# Reviewing minibinder edits against a Zooshikella thioesterase domain

The binder covered a surface formed by the target's N-terminal helix and a neighbouring beta strand, with hydrophobic side chains at one end and polar and acidic ones further along. The target was a putative thioesterase domain-containing protein from Zooshikella, and the binder was a helical miniprotein of 64 residues. All structures and binding effects described here were computed, and none was measured.

Target sequence: MKLAIAQELDAYLHSNIPLIAAMQIEVCYFDGKCLRLSAPLAVNVNDKHTAFGGSIATLATITGWAMATLLAKQASGPNQVVIAESKLRYLKPITDDFFAECLRPEDSDLDEFCHDLNVKSTAKLILPVQVKQDNKLTAEFTGTYVASVKTPPANGA

Starting binder: DDEEEFRLFNKAKRALRALKARGASEEEFLKAMKEFAEEAKKSGKIDLEEFKSALKSFYEYITR

Folding the sequences together gives this model.
Amino acid sequence: MKLAIAQELDAYLHSNIPLIAAMQIEVCYFDGKCLRLSAPLAVNVNDKHTAFGGSIATLATITGWAMATLLAKQASGPNQVVIAESKLRYLKPITDDFFAECLRPEDSDLDEFCHDLNVKSTAKLILPVQVKQDNKLTAEFTGTYVASVKTPPANGA
Amino acid sequence: DDEEEFRLFNKAKRALRALKARGASEEEFLKAMKEFAEEAKKSGKIDLEEFKSALKSFYEYITR
Repeated sequence: MKLAIAQELDAYLHSNIPLIAAMQIEVCYFDGKCLRLSAPLAVNVNDKHTAFGGSIATLATITGWAMATLLAKQASGPNQVVIAESKLRYLKPITDDFFAECLRPEDSDLDEFCHDLNVKSTAKLILPVQVKQDNKLTAEFTGTYVASVKTPPANGA
Repeated sequence: DDEEEFRLFNKAKRALRALKARGASEEEFLKAMKEFAEEAKKSGKIDLEEFKSALKSFYEYITR
């Protein structure tokens, strides 16, 4: 079950977002609570031999986006998710392959998200994402994601 | 065990990507996939049919 979900997400990303392949991003872990995407240093280096800040931001953004998308699909089926805003703090240089982790939100936040999505056809979710190298925190990210149901409300909205 | 299943699957993905990079034959791919499926079976903690299906899907993607 969880491997199938992760592989479907990985295939979706690689099929629909060309940058995923260029950065060599992989969905490498999902246990129902923690979602982890990885990127290698080699294709994501800057001129200082560390990870490019843009790649770090992209990996974090996509990881939160992926979590929001999984949750929106579970709540109301076909959906669209976009990021509305984000904040990223770079804490340490990244000198090897790295990954981003996003945790499933608390039940109360998730219940509100699902309610709004089912009732209002749109919902907002704020997701922290941690970027790590060797299981050590290297950057902190927070994304505000907006999910919407692909089928508009009956009044043609 | 989710950690072990993903560890083995990620290892399999890297092996198949390496085979792709060196122009390996279909026979070499299928042999590698069979070996990883056997490793998954021996673990006793991995859903073998899900593992095999996911690995086949990945193989089809990287060789398309």

In the binder's first helix, F6 lay among target K2, L3, A6, C28, Y29 and F30. Binder N10 hydrogen-bonded to the backbone of target C28, while binder K13 and R17 faced the acidic patch of target D10 and E26. The third helix ran along the target's helix, with binder E50 at the target's N-terminus. Each variant was compared with the baseline, meaning the best design up to that point.

## F9L

F9L ranked worse than the starting design. The phenylalanine in the first helix had touched target L3 and Q7, whereas leucine reached only L3, suggesting that the larger ring covered this stretch better. Binder K13 also traded its salt bridge with target E26 for a hydrogen bond to target Q7.

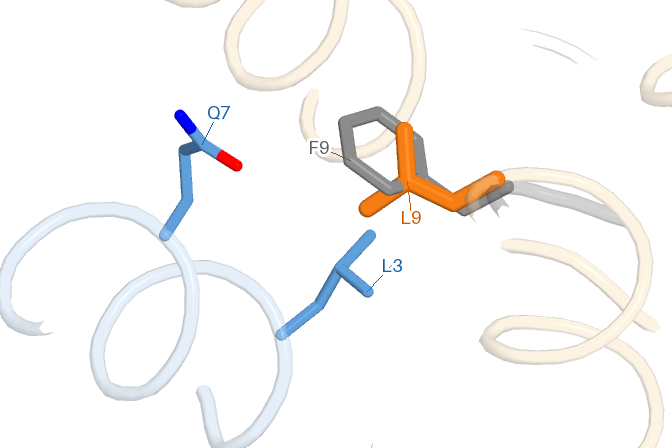
F9L is shown with the old side chain in gray, the new one in orange, and target L3 and Q7 in blue. Dashes in these pictures mark polar contacts in a single prediction; the description keeps to bonds found in a majority of the models.

## K13R

K13R was predicted to improve binding and became the baseline. Lysine had formed salt bridges with target D10 and E26. Arginine kept the first and hydrogen-bonded to target Q7 and the backbone of target V27, probably because its guanidinium group could donate in several directions. Elsewhere, binder E3 paired with target R36 and binder R17 with target D10, although binder D2 came near the like charge of target D31.

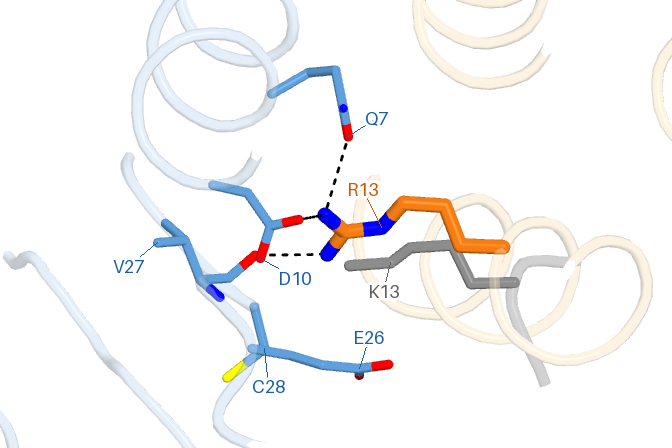
K13R is shown with target Q7, D10, E26 and V27.

## E5K, F6Y and F9H

Together, E5K, F6Y and F9H ranked far worse. All three original residues had touched target L3, and the variant could not be placed reliably on the target. Making both rings more polar may have spoiled the hydrophobic patch, but their effect could not be separated from the charge reversal.

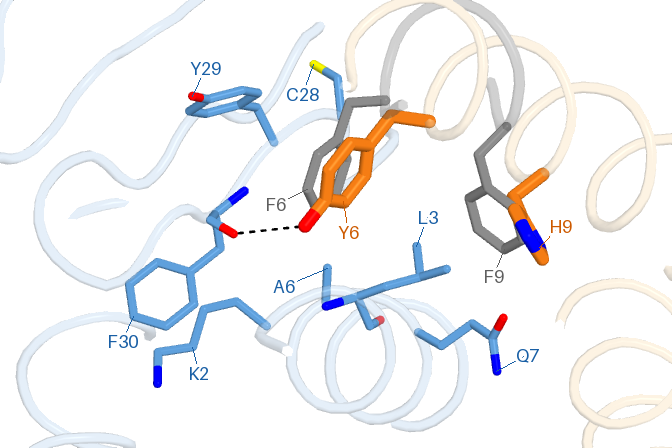
F6Y and F9H appear with target L3, A6, Q7, Y29 and F30.

## N10D, R13E and R64M

N10D, R13E and R64M were predicted to impair binding severely, and no dependable binding geometry emerged. Aspartate lacked the amide that had let binder N10 donate a hydrogen bond, and glutamate at position 13 would probably have been repelled by target D10. At the binder's C-terminus, methionine replaced an arginine that had hydrogen-bonded to target S15.

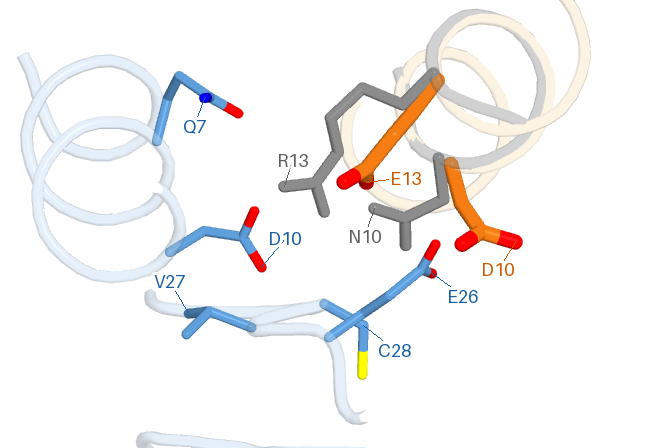
R13E and N10D are laid onto the earlier design's pose beside target Q7, D10, E26 and C28.

## E5L, F9L and E50L

The variant with E5L, F9L and E50L ranked far worse, and its placement was uncertain. Binder E50 had hydrogen-bonded to the backbone of target M1, K2 and L3, which a leucine side chain could not do. That loss plausibly added to the cost already seen for F9L.

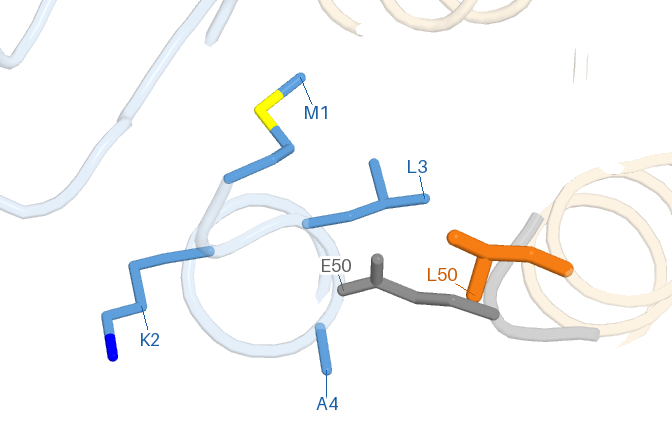
E50L is shown beside target M1, K2, L3 and A4.

## E3Y, E5L and R17E

A large drop in rank followed E3Y, E5L and R17E. Binder Y3 still touched target Y29 but lacked the salt bridge to target R36, and binder L5 stayed against target L3. Position 17 exchanged salt bridges with target D10 and E26 for a negative charge close to E26. That repulsion seemed the likeliest cause, though it was not tested alone.

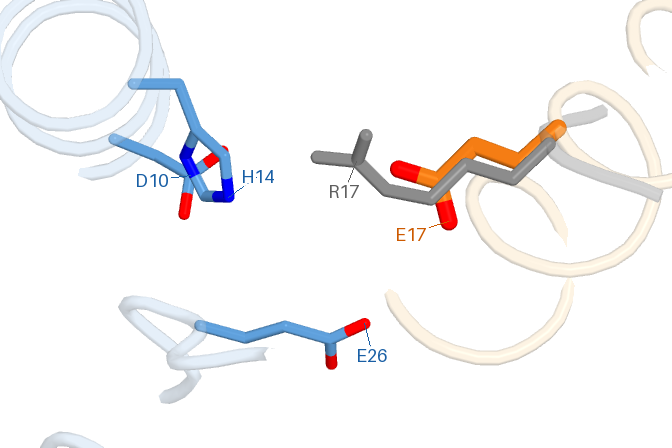
R17E appears with target D10, H14 and E26.

## E3F, R17L and E50L

E3F, R17L and E50L also ranked far worse, leaving no trustworthy model of the complex. Hydrophobic side chains replaced the partners of target R36, the acidic patch and the N-terminal backbone all at once. Presumably, the added nonpolar surface could not make up for those polar interactions.

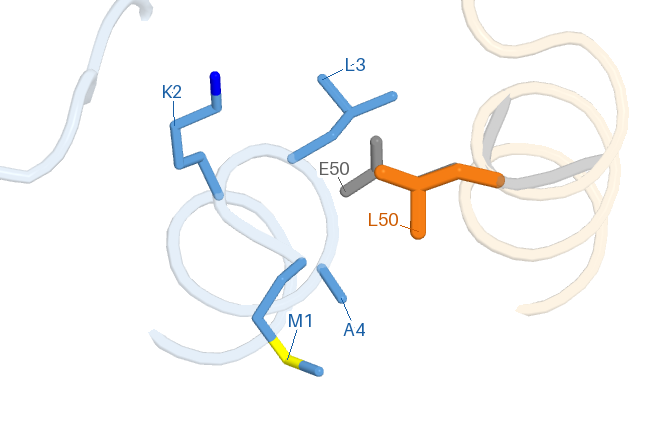
E50L is laid onto the earlier design's pose beside target M1 through A4.

## D1S, E50D and S57V

D1S, E50D and S57V ranked better, and all three were carried forward. Binder D50 kept the backbone hydrogen bonds to target M1, K2 and L3 and added one to target A4. A short carboxylate may have suited the exposed amides at the start of that helix. Binder V57 rested against target Q7 and E8, where serine had made no lasting contact, so either third-helix edit could have helped. Position 1 had no steady contact before or after.

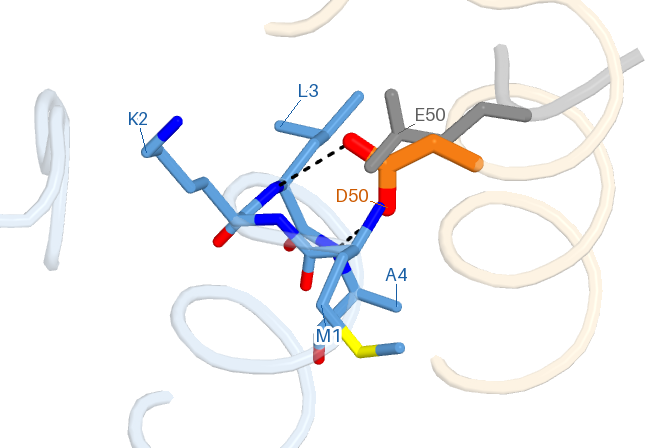
E50D is shown with target M1, K2, L3 and A4.

## R13I, V57I and F58I

R13I, V57I and F58I were predicted to impair binding greatly. Binder I13 only grazed target Q7 and E26, giving up arginine's hydrogen bonds and salt bridge. Binder I57 and I58 both still met target Q7, but position 57 lost target E8. The missing polar network was a likely explanation, and new salt bridges from binder E3, R14 and R17 did not rescue the variant.

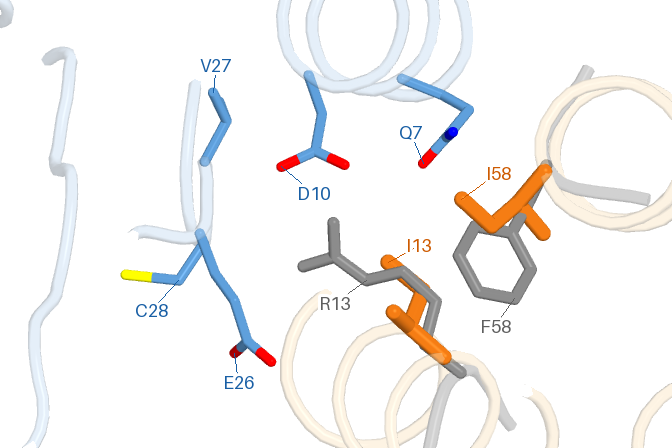
R13I and F58I appear with target Q7, D10, E26 and V27.

## E3P, E5D and A54P

With E3P, E5D and A54P, the design ranked worse. All three positions kept their partners, and binder P54 even added target A4, although binder D2 lost touch with target Y29 and D31. The contacts offered little explanation. Proline may have strained the helices, particularly within the third.

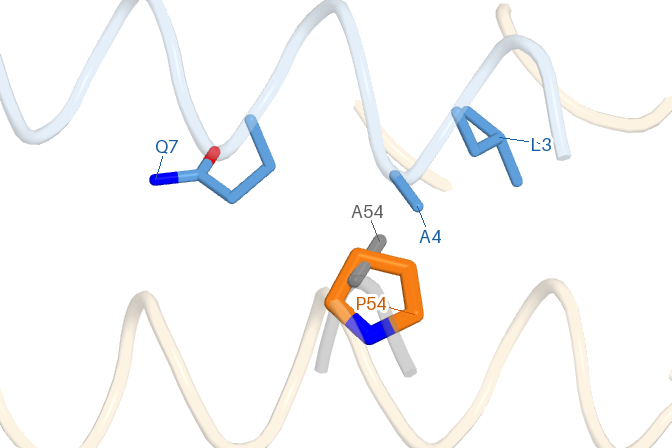
A54P is shown beside target L3, A4 and Q7.

## E3Y, F9S and Y61L

E3Y, F9S and Y61L ranked far worse, with no clear docking arrangement. Binder E3 had lain against target Y29, binder F9 against target L3 and Q7, and binder Y61 against target A11 and H14. Shrinking F9 to serine probably uncovered hydrophobic surface, in keeping with F9L, but the other edits may have contributed.

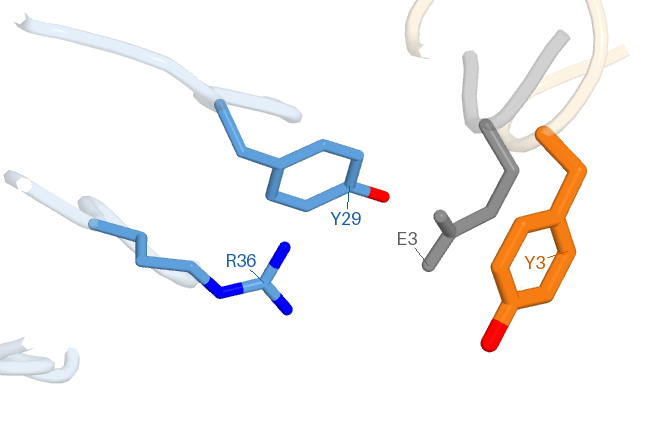
E3Y is laid onto the earlier design's pose beside target Y29 and R36.

## A54V, F58L and Y61H

Predicted binding improved with A54V, F58L and Y61H, which entered the baseline together. Along the third helix, V54 added target A4 to alanine's contacts with target L3 and Q7, and binder L58 stayed against that glutamine. Binder H61 kept target A11, lost target H14 and hydrogen-bonded to target S15. Fuller packing and the new polar contact were both plausible reasons, even though binder D50 lost its bond to the backbone of target K2.

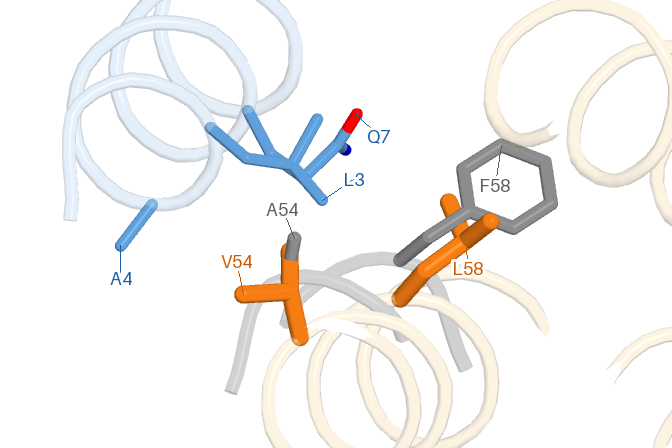
A54V and F58L appear with target L3, A4 and Q7.

## A15K, S53L and R64Q

A15K, S53L and R64Q left the ranking essentially unchanged and were not kept. Binder positions 15 and 53 made no persistent target contact in either form. Glutamine at position 64 gave up only a glancing touch on target S15, so the interface apparently had little to lose.

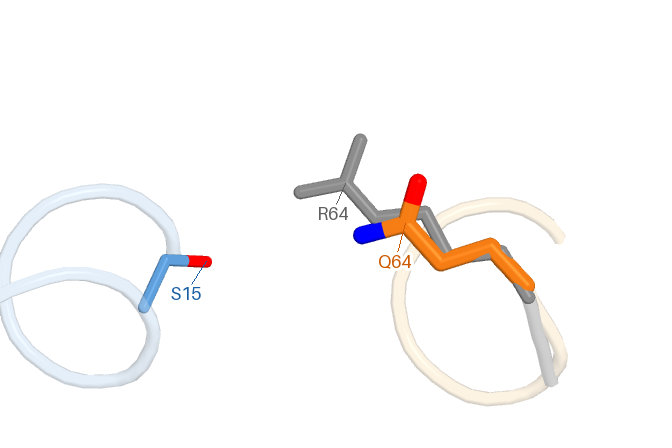
R64Q is shown with target S15.

## E3K, F51Y and L58Y

E3K, F51Y and L58Y were predicted to impair binding. Binder position 3 still met target Y29, position 51 still brushed target L3, and position 58 still touched target Q7. These unchanged contacts did not account for the decline.

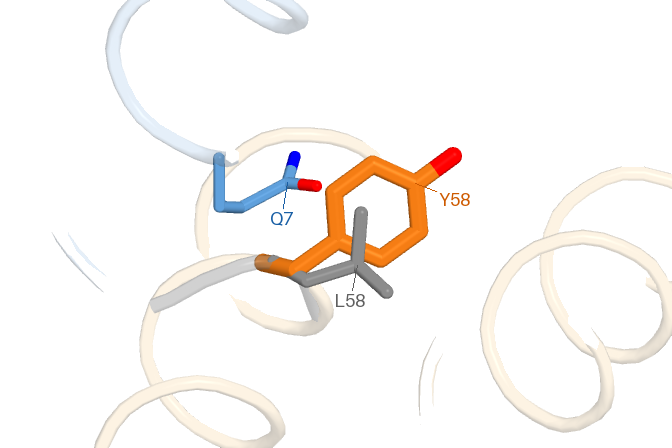
L58Y is shown beside target Q7.

## E3R, E5T and H61A

The variant with E3R, E5T and H61A ranked about level with the baseline, which was retained. Binder R3 and T5 maintained the contacts with target Y29 and L3, respectively. Binder A61 lost the hydrogen bond to target S15 and scarcely reached target A11. That bond therefore seemed dispensable, unless the other edits offset its loss.

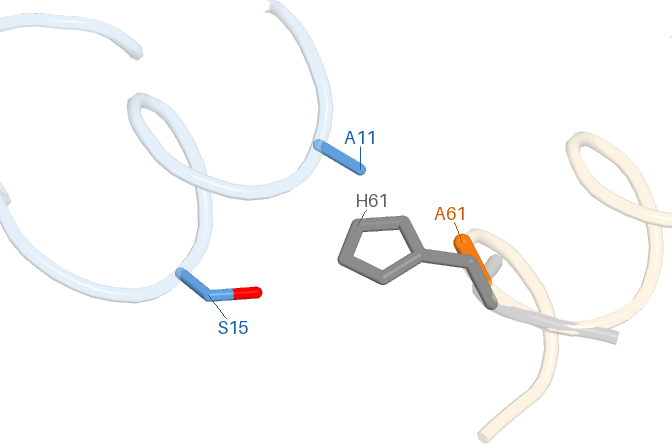
H61A appears with target A11 and S15.

## N10M, R13H and V54I

N10M, R13H and V54I ranked far worse, and the modelled complex was too uncertain to interpret. Methionine could not reproduce asparagine's hydrogen bond to the backbone of target C28. Histidine, shorter than arginine and mostly neutral, was unlikely to link target Q7, D10 and V27. Isoleucine may also have crowded target L3, A4 and Q7.

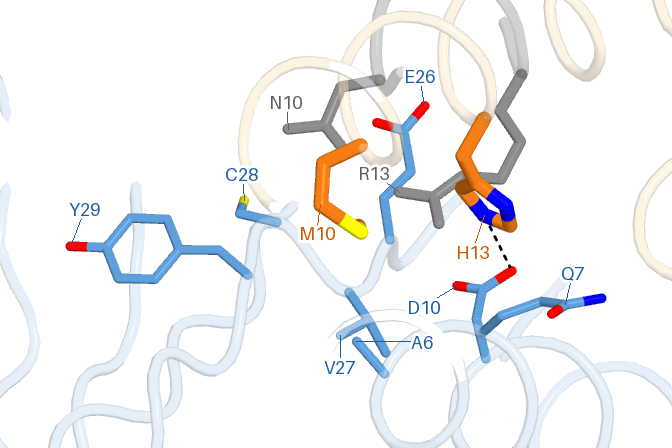
R13H and N10M are shown with target Q7, D10, E26, V27 and C28.

## The resulting design

The best design was the variant that introduced A54V, F58L and Y61H, on top of K13R, D1S, E50D and S57V. It ranked far better than the start, and its interface was predicted with confidence.

Final binder: SDEEEFRLFNKARRALRALKARGASEEEFLKAMKEFAEEAKKSGKIDLEDFKSVLKVLYEHITR

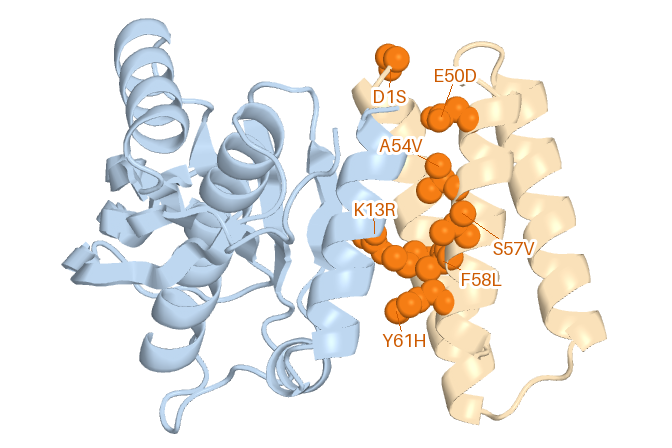
The whole final complex is shown with the target in pale blue, the binder in pale orange, and side chains that differ from the start as orange spheres.

## What this target wanted from a binder

The predictions favored phenylalanine at binder positions 6 and 9, covering the hydrophobic surface around target L3. Further along, they favored an amide at position 10 for the backbone of target C28, and arginine at position 13 to link target Q7, D10 and V27. Binder R14 and R17 supplied further positive charge at the acidic patch. Only the preferences for F9 over leucine and R13 over lysine came from single edits, and the rest were inferred from combinations and contacts.

On the third helix, the favored pattern was a carboxylate at position 50 for the target's N-terminal backbone, followed by moderately sized aliphatic residues, V54, V57 and L58, around target Q7. Binder positions 3, 5, 15, 53, 61 and 64 appeared to tolerate at least some change.

The predictions argued against acidic or hydrophobic replacements at binder positions 10, 13 and 17, smaller or more polar residues at position 9, and leucine at position 50. Helical prolines and tyrosines at positions 6, 51 and 58 also warranted caution, having appeared only in combinations that ranked worse.